The target is a tetratricopeptide repeat protein from Cytophagaceae.

Target sequence: MNRREIILSEIKENPQNPFNYYLLAVEERSSGSITSSIEILYELKLNFPDYHPTYYTLAELLYQSDRNTEATSVAEEGIIKAKDLQLLKVSRELEQLILLND

Starting nanobody, numbered sequentially along the chain: QVQLVESGGGLVQAGDSLRLACAASGITSNILSMGWFRQAPGKEREYIARIQVIFGTPYYADSVKGRYTISRDNAKNTAYLQMNSLKPEDTANYYCAASPRLSPLEDASDYEYWGQGTQVTVSS

Here is the predicted structure of the unmutated complex.
Amino acid sequence: MNRREIILSEIKENPQNPFNYYLLAVEERSSGSITSSIEILYELKLNFPDYHPTYYTLAELLYQSDRNTEATSVAEEGIIKAKDLQLLKVSRELEQLILLND
Amino acid sequence: QVQLVESGGGLVQAGDSLRLACAASGITSNILSMGWFRQAPGKEREYIARIQVIFGTPYYADSVKGRYTISRDNAKNTAYLQMNSLKPEDTANYYCAASPRLSPLEDASDYEYWGQGTQVTVSS
Repeated sequence: MNRREIILSEIKENPQNPFNYYLLAVEERSSGSITSSIEILYELKLNFPDYHPTYYTLAELLYQSDRNTEATSVAEEGIIKAKDLQLLKVSRELEQLILLND
Repeated sequence: QVQLVESGGGLVQAGDSLRLACAASGITSNILSMGWFRQAPGKEREYIARIQVIFGTPYYADSVKGRYTISRDNAKNTAYLQMNSLKPEDTANYYCAASPRLSPLEDASDYEYWGQGTQVTVSS
């Protein structure tokens, strides 16, 4: 069973755990399926909005795909979420991501 | 190999409801989307609806929005299309389709697996 199939099995067994959906998005990205990775991350953001790792990875992929306005909007949403969760380092990393792509 | 078998078609009158089922069997672990298309005589296949296997998110064509509902039973690997307020223009052969892709999936070419179709005929 390949890595993608293992992750899909974990999603089936634990559908409430956002980490497994995040792992699937990372796996799709590393295998070259960039559009699929972005789609999964958008669904992850919608269904688990407090799962902060989504925002950086999604924004980064959107910048790399020349979807800059979208990327900045996602990163700004992530900054608000990170501050609400008192994750100041995450908030600063997202701010730096926006500046690097300005 | 994935096999798709549709059921639930038939002859009904305008205003009636029908529920179509699509049972998937074989190696289904790679399927990320299941959907429905229809084809009236002399026309190309028309996208109707799809459902994401992972998140369960449904999507609908504008032509059927508000009248049709797609759902899925993950334990049975079966997608359902509930069709309400049927009109004579809904008369078509309805095809189940499945794809390893998540989105966008409004184009028939995005679907790798197809059923044989089930006929729905709506008389006035």

All the structures and binding changes here are computed predictions, and none has been measured.

Step 1 is P104L in CDR3, where the proline has no consistent contact with the target. Judged against the starting design, the mutation is predicted to diminish binding, so it is dropped. The variant cannot be placed reliably on the target, and contacts don't explain the loss. Proline may help hold the loop in shape.

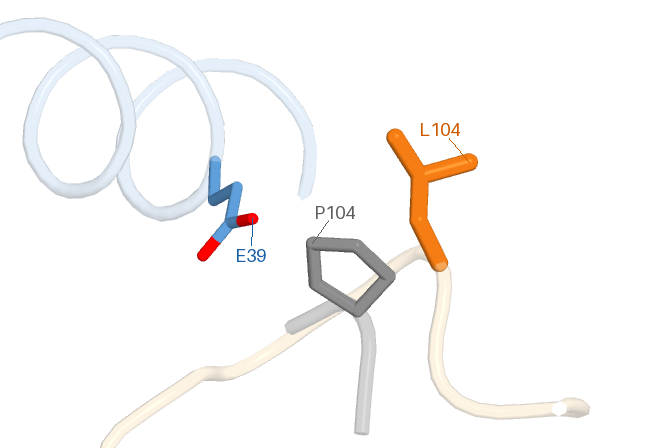
P104L near target E39, with the old side chain in gray, the new one in orange and the target in blue. In every panel, a dashed line is a polar contact in that particular model; the text counts only contacts that most of the models share.

Step 2 combines N30Y in CDR1 with F55S and Y59N in CDR2. N30 and Y59 hydrogen-bond to target R4 and E43 respectively, and F55 rests against target Y21, E43, L44 and N47. Predicted binding trails that of the starting design, which stays in place. No convincing pose emerges. Serine cannot cover the surface a phenyl ring does, making F55S a plausible cause, though any of the three could contribute.

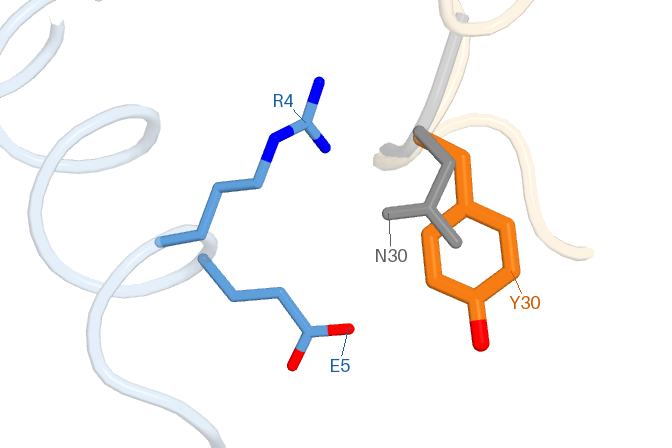
N30Y near target R4 and E5, with the variant overlaid on the earlier pose.

Step 3 makes Q52N and I54L in CDR2. Q52 lies against target E43, and I54 against target I11 and Y21. Predicted affinity goes up, and this becomes the running best. N52 now hydrogen-bonds to E43, while L54 settles against target L24. The shorter amide may be better placed to donate to the carboxylate, and leucine's different branching may suit the hydrophobic patch, but their contributions can't be separated.

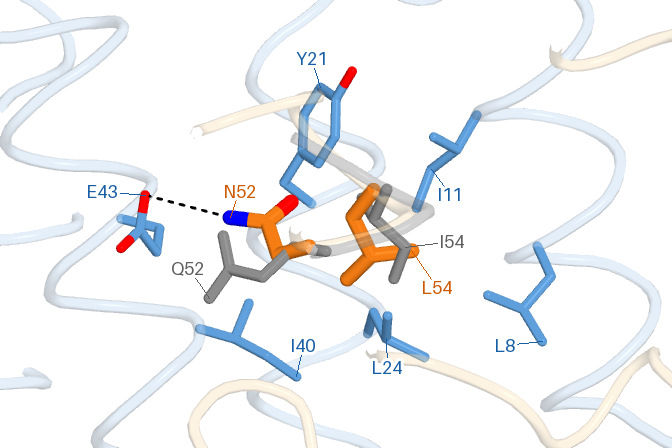
Q52N and I54L with target L8, I11, Y21, L24, I40 and E43.

Step 4 tries N30M and L32N in CDR1 with R101Y in CDR3. N30 grazes target R4, L32 grazes target R4 and L8, and R101 forms a salt bridge with target E39. Computed affinity stands far below that of the running best, so the set is discarded. There is no dependable pose to inspect. Losing the charge pair could hurt, as could putting a polar amide beside a target leucine.

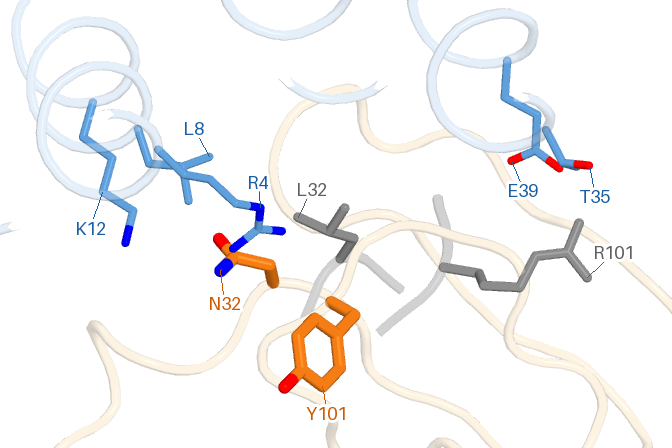
L32N and R101Y with target R4, L8, K12, T35 and E39.

Step 5 is S103G alone, in CDR3. The serine sits against target E39 and hydrogen-bonds to it through the backbone. There is reason to expect much stronger binding from this mutation, and it joins the running best.

G103 keeps the backbone bond, and the gains appear around it. Binder R50 forms a salt bridge with E39, binder N52 hydrogen-bonds to the same glutamate, and the backbone of binder L102 bonds to target S36, although binder L54 eases away from target L24. Glycine has no side chain and allows unusual backbone angles, so it probably lets the loop seat against this helix and brings its neighbors within reach.

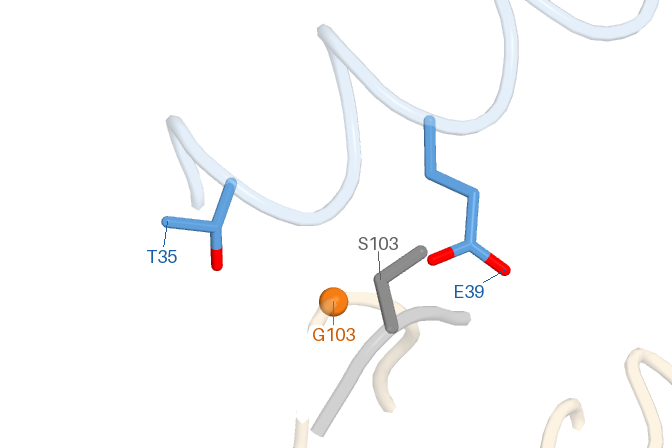
S103G near target T35 and E39, with the old binder overlaid on the new pose.

Step 6 pairs L32I with F55V. L32 lightly brushes target R4, L8, L24, E28 and S36, while F55 lies against target Y21, E43 and N47. Judged against the running best, the pair is predicted to diminish binding sharply and is not kept. The variant has no reliable pose. Both replacements are hydrophobic, so shape is the likelier problem: valine lacks the ring's reach, and isoleucine moves bulk toward the backbone.

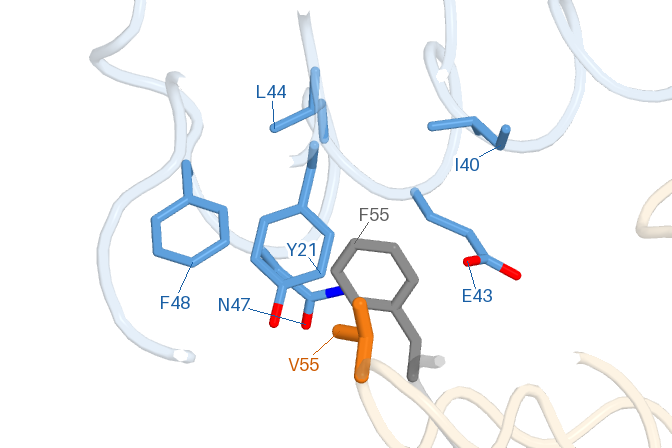
F55V with target Y21, I40, E43, L44, N47 and F48.

Step 7 makes L32G, L54V and G103S. L32 has the same light contacts, L54 skims target L8, I11, Y21, L24 and I40, and the G103 backbone bonds to target E39. Modelled binding falls far behind that of the running best, which is retained. No clear binding mode appears. Restoring serine undoes step 5 and could account for much of this, though trimming both leucines may add to it.

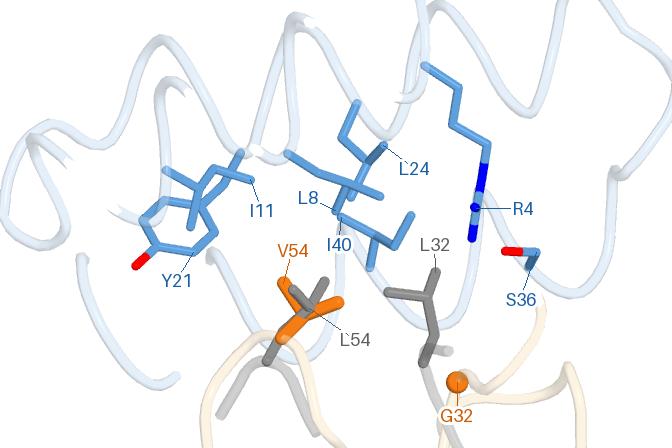
L32G and L54V with target R4, L8, I11, Y21, L24, S36 and I40.

Step 8 combines R50S and L54Q in CDR2 with L102I in CDR3. R50 pairs with target E39, and L54 skims the hydrophobic patch. L102 nestles against target S36, E39 and I40, with a backbone bond to S36. Predicted affinity goes down steeply, and all three are dropped. Without a trustworthy pose, I can only infer that losing the salt bridge, making position 54 polar or reshaping position 102 is costly.

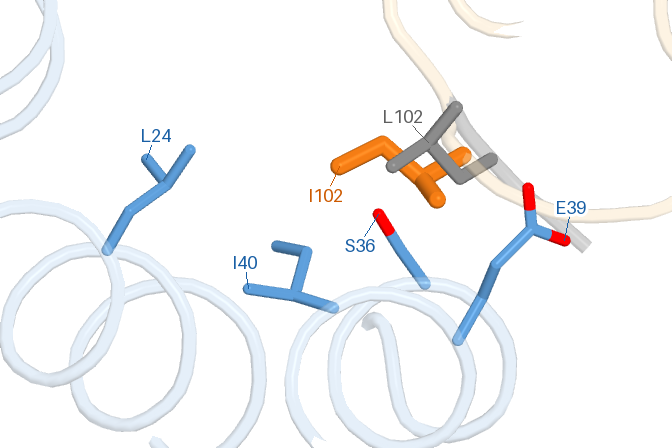
L102I near target L24, S36, E39 and I40, with the variant overlaid on the earlier pose.

Step 9 brings S29Q and M34L in CDR1 together with R101H. S29 grazes target L8, M34 has no persistent contact, and R101 by now only brushes target S36. Computed affinity stands above that of the running best, so all three carry forward.

H101 hydrogen-bonds to target E28 and S33 and rests against S33, while Q29 still only grazes L8 and L34 stays out of contact. In CDR2, N52 regains its bond to target E43, L54 returns to target L24, and F55 reaches target F48. The compact imidazole, which can donate and accept hydrogen bonds, plausibly fits this spot better than arginine, but it was not tested alone.

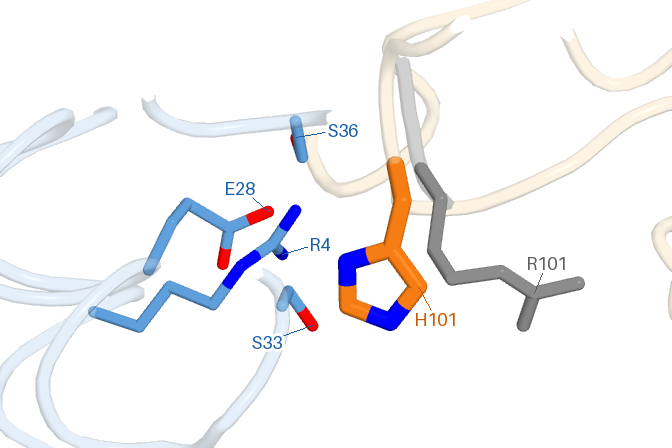
R101H with target R4, E28, S33 and S36.

Step 10 is R50N with F55Q. R50 holds the salt bridge to target E39, and F55 covers target Y21, E43, N47 and F48. There is reason to expect far weaker binding, so neither is kept. The variant finds no convincing placement. Neutral amides presumably replace neither the positive charge nor the broad aromatic face, though which loss matters more is unclear.

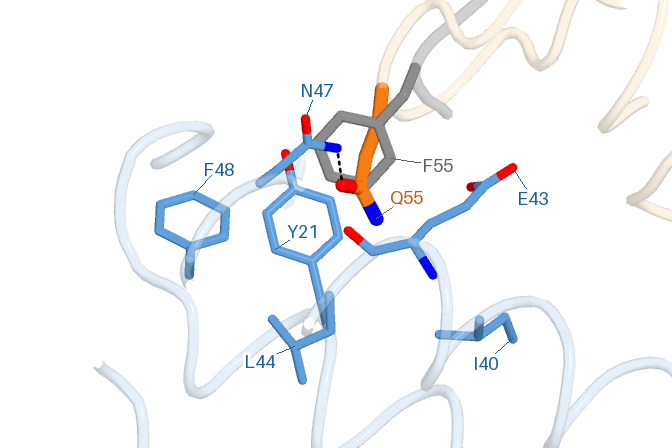
F55Q with target Y21, I40, E43, L44, N47 and F48.

Step 11 is T57H in CDR2, where threonine hydrogen-bonds to target E43. Judged against the running best, it confers essentially no change in predicted binding, and threonine stays. Histidine keeps the bond and also leans on E43, while binder N52 loses its bond to target E39. The position seems to accept a larger side chain that can still partner the carboxylate.

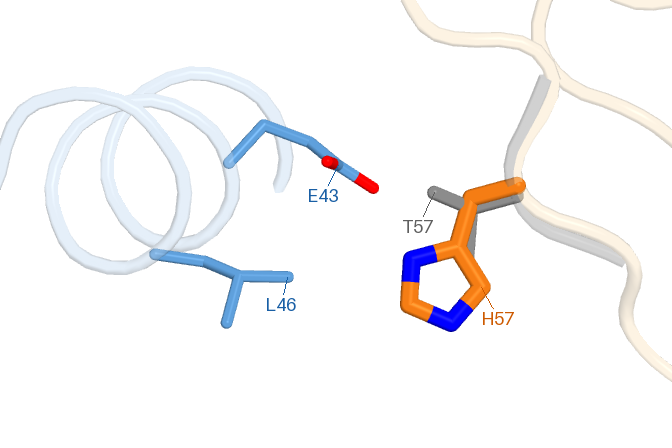
T57H with target E43 and L46.

Step 12 tries T57G, replacing the same partner of target E43. Predicted binding trails that of the running best by a wide margin, and the mutation is dropped. G57 makes no lasting contact, binder N52 loses its bond to target E39, and binder L102 no longer rests on target S36. That N52 bond also vanished in step 11 without evident cost, which points to the missing E43 bond, or a looser CDR2 backbone, as the cause.

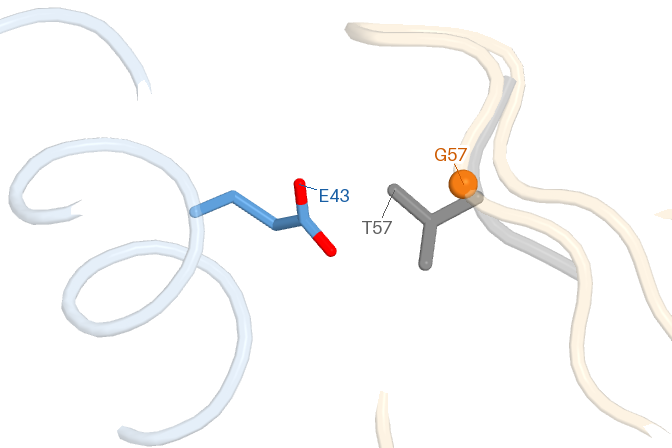
T57G beside target E43.

Step 13 makes R50K, L54F and L102A. R50 pairs with target E39, L54 sits on target Y21 and L24, and L102 contacts target S36, E39 and I40. Predicted affinity goes down, leaving the running best unchanged.

K50 keeps the salt bridge, F54 spreads onto target L8 and I11 as well, and binder L32 meets target L24. However, A102 loses I40 despite keeping its backbone bond to S36, and binder N52 and Y59 both lose their bonds to E39. The wider hydrophobic coverage apparently doesn't make up for a poorer fit around E39 and I40.

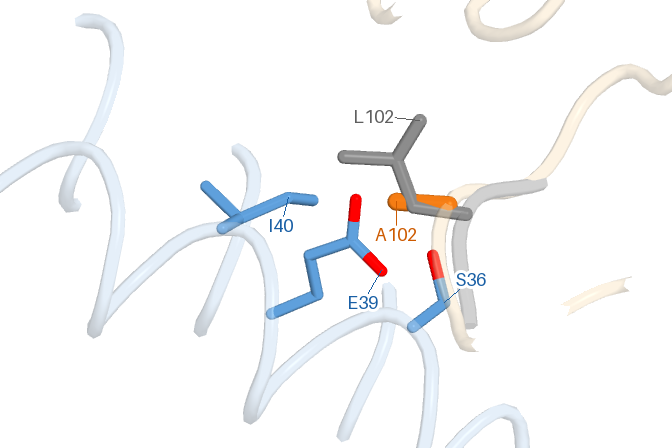
L102A with target S36, E39 and I40.

Step 14 pairs T28D and N30H in CDR1. T28 has no regular contact, and N30 bonds to target R4 through its backbone. Computed affinity stands about level with that of the running best, so neither is adopted. H30 preserves the backbone bond, and D28 adds a salt bridge to target K12. A peripheral charge pair may gain little because both partners are already well solvated by water.

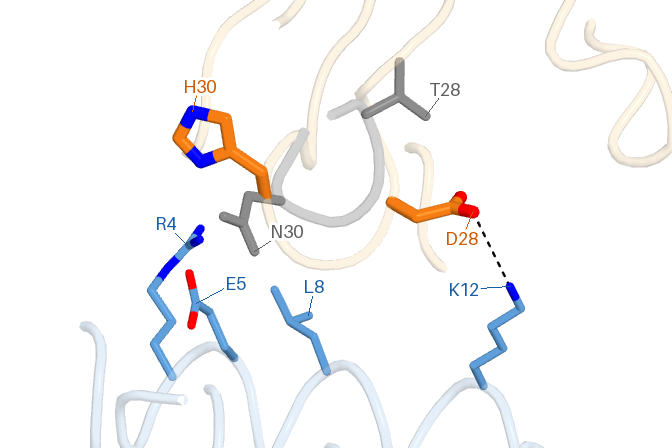
T28D and N30H with target R4, E5, L8 and K12.

Step 15 combines T57S with P100I and P104D in CDR3. T57 bonds to target E43, the P100 backbone bonds to target R4, and P104 now rests on target T35. There is reason to expect binding that is neither stronger nor weaker, and the running best holds.

All those contacts survive, and D104 adds a backbone bond to T35. Meanwhile, binder N52 loses its bond to E43, and binder L54 and F55 loosen from target L24 and F48 respectively. The gains and losses may cancel. Serine retains threonine's hydroxyl, which fits the idea that position 57 needs a hydrogen-bonding group.

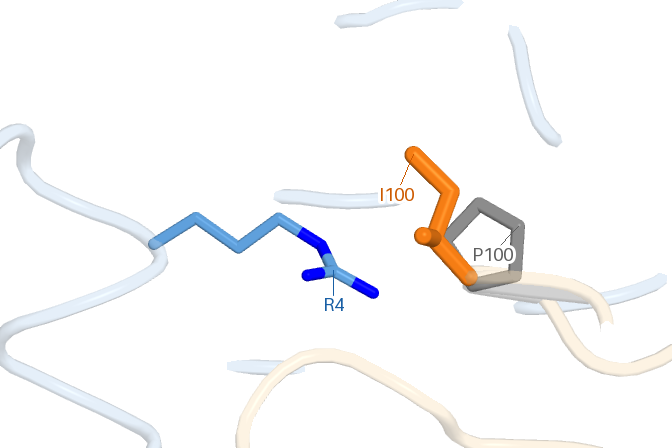
P100I beside target R4.

Step 16 tries Y59M, P100K and G103N. Y59 lies against target E39 and hydrogen-bonds to it, while P100 and G103 make backbone bonds to target R4 and E39 respectively. Judged against the running best, the set confers greatly diminished predicted binding and is discarded.

The nanobody shifts position. M59 and K100 have no stable contacts, N103 bonds to target E43 instead, binder R50 and N52 lose their bonds to E39, and binder N30 loses its bond to R4. New contacts from binder Q29 to target E5 and binder F55 to target L44 don't compensate. A side chain at 103 may again obstruct seating, although the other mutations could share the blame.

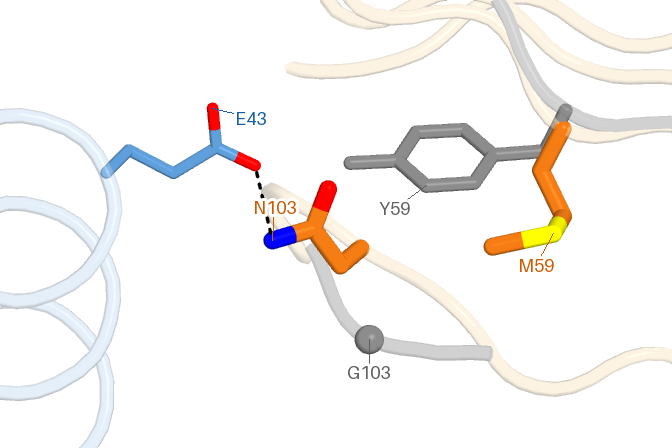
G103N and Y59M near target E43, with the old binder overlaid on the new pose.

Step 17 makes L32I, R50L and Y59N. L32 brushes target R4, L8, L24 and E28, and both R50 and Y59 engage target E39. Modelled binding trails that of the running best, so none carries forward. L50 and N59 make no sustained contact, I32 grazes only R4 and L8, and binder N52 loses its bonds to target E39 and E43. Despite some repacking nearby, dismantling this polar network is the likely cost.

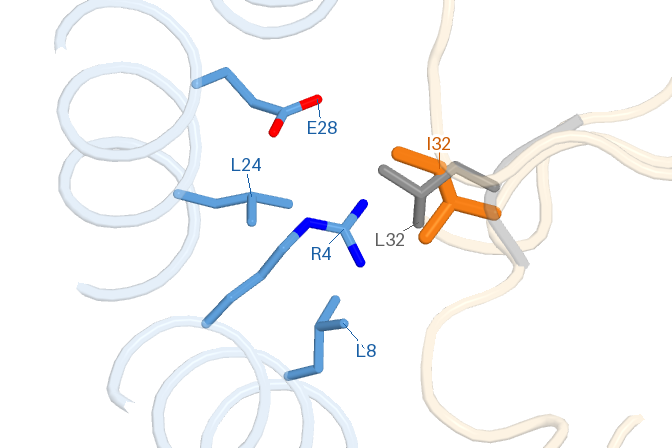
L32I with target R4, L8, L24 and E28.

Step 18 is Y59K alone, replacing the tyrosine that touches and bonds to target E39. Predicted affinity stays about the same, and tyrosine is retained. K59 makes no steady contact, so a positive charge near glutamates doesn't guarantee a salt bridge. Binder N52 and G103 lose their bonds to E39, while binder T57 settles against target E43 and binder H101 replaces L102 in packing against target S36. Y59 thus looks replaceable, which casts more suspicion on its companion mutations in steps 16 and 17.

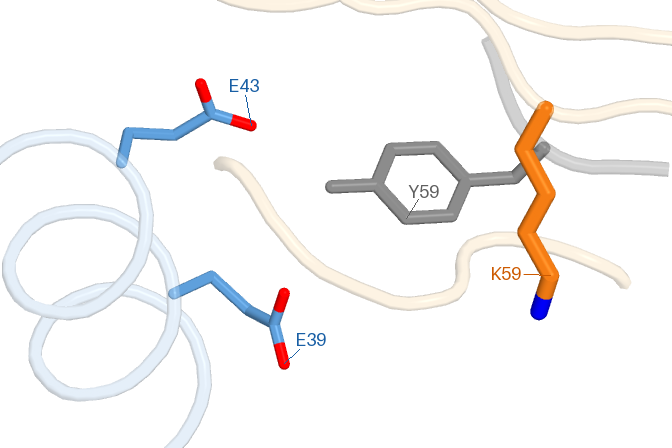
Y59K with target E39 and E43.

The best design overall comes from step 9. It carries S29Q, M34L, Q52N, I54L, R101H and S103G, has a confidently modelled interface, and is predicted to bind far better than the start.

Its sequence: QVQLVESGGGLVQAGDSLRLACAASGITQNILSLGWFRQAPGKEREYIARINVLFGTPYYADSVKGRYTISRDNAKNTAYLQMNSLKPEDTANYYCAASPHLGPLEDASDYEYWGQGTQVTVSS

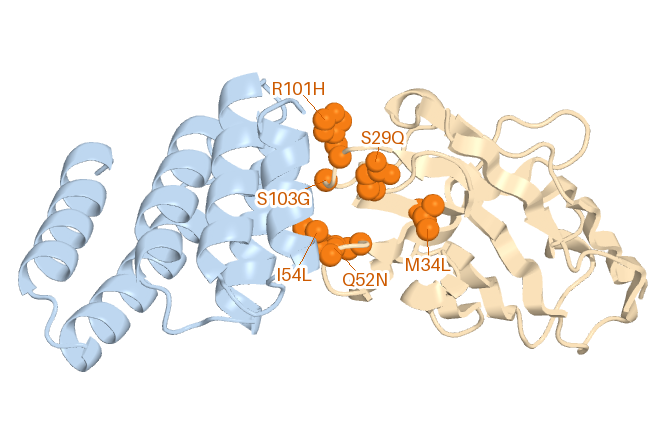
The whole final complex, with the target in pale blue, the binder in pale orange and the side chains that differ from the start as orange spheres.

The predictions favor a binder that surrounds target E39 and E43 with polar partners. That means a positive side chain at binder position 50, arginine in the best design, a short amide at 52, and a hydrogen-bonding residue at 57, where threonine, histidine and serine all serve. Glycine at 103 gives the clearest single gain, probably by helping that network assemble.

Around this core, they favor binder L54 and an aromatic F55 over the target Y21 patch, binder L102 reaching target I40, and binder H101 beside target E28 and S33. These preferences, like those at 50 and 52, come from combined mutations and are less certain. Binder positions 30 and 100 hold target R4 through the backbone and tolerate some substitution, while added charge at 28 or 59 brings no evident benefit.

For predicted affinity, avoid a side chain at binder position 103, glycine at 57 and leucine at 104. Be wary, too, of neutralizing R50, removing the F55 ring or replacing L32 or L102, since every variant that does so is predicted to bind worse.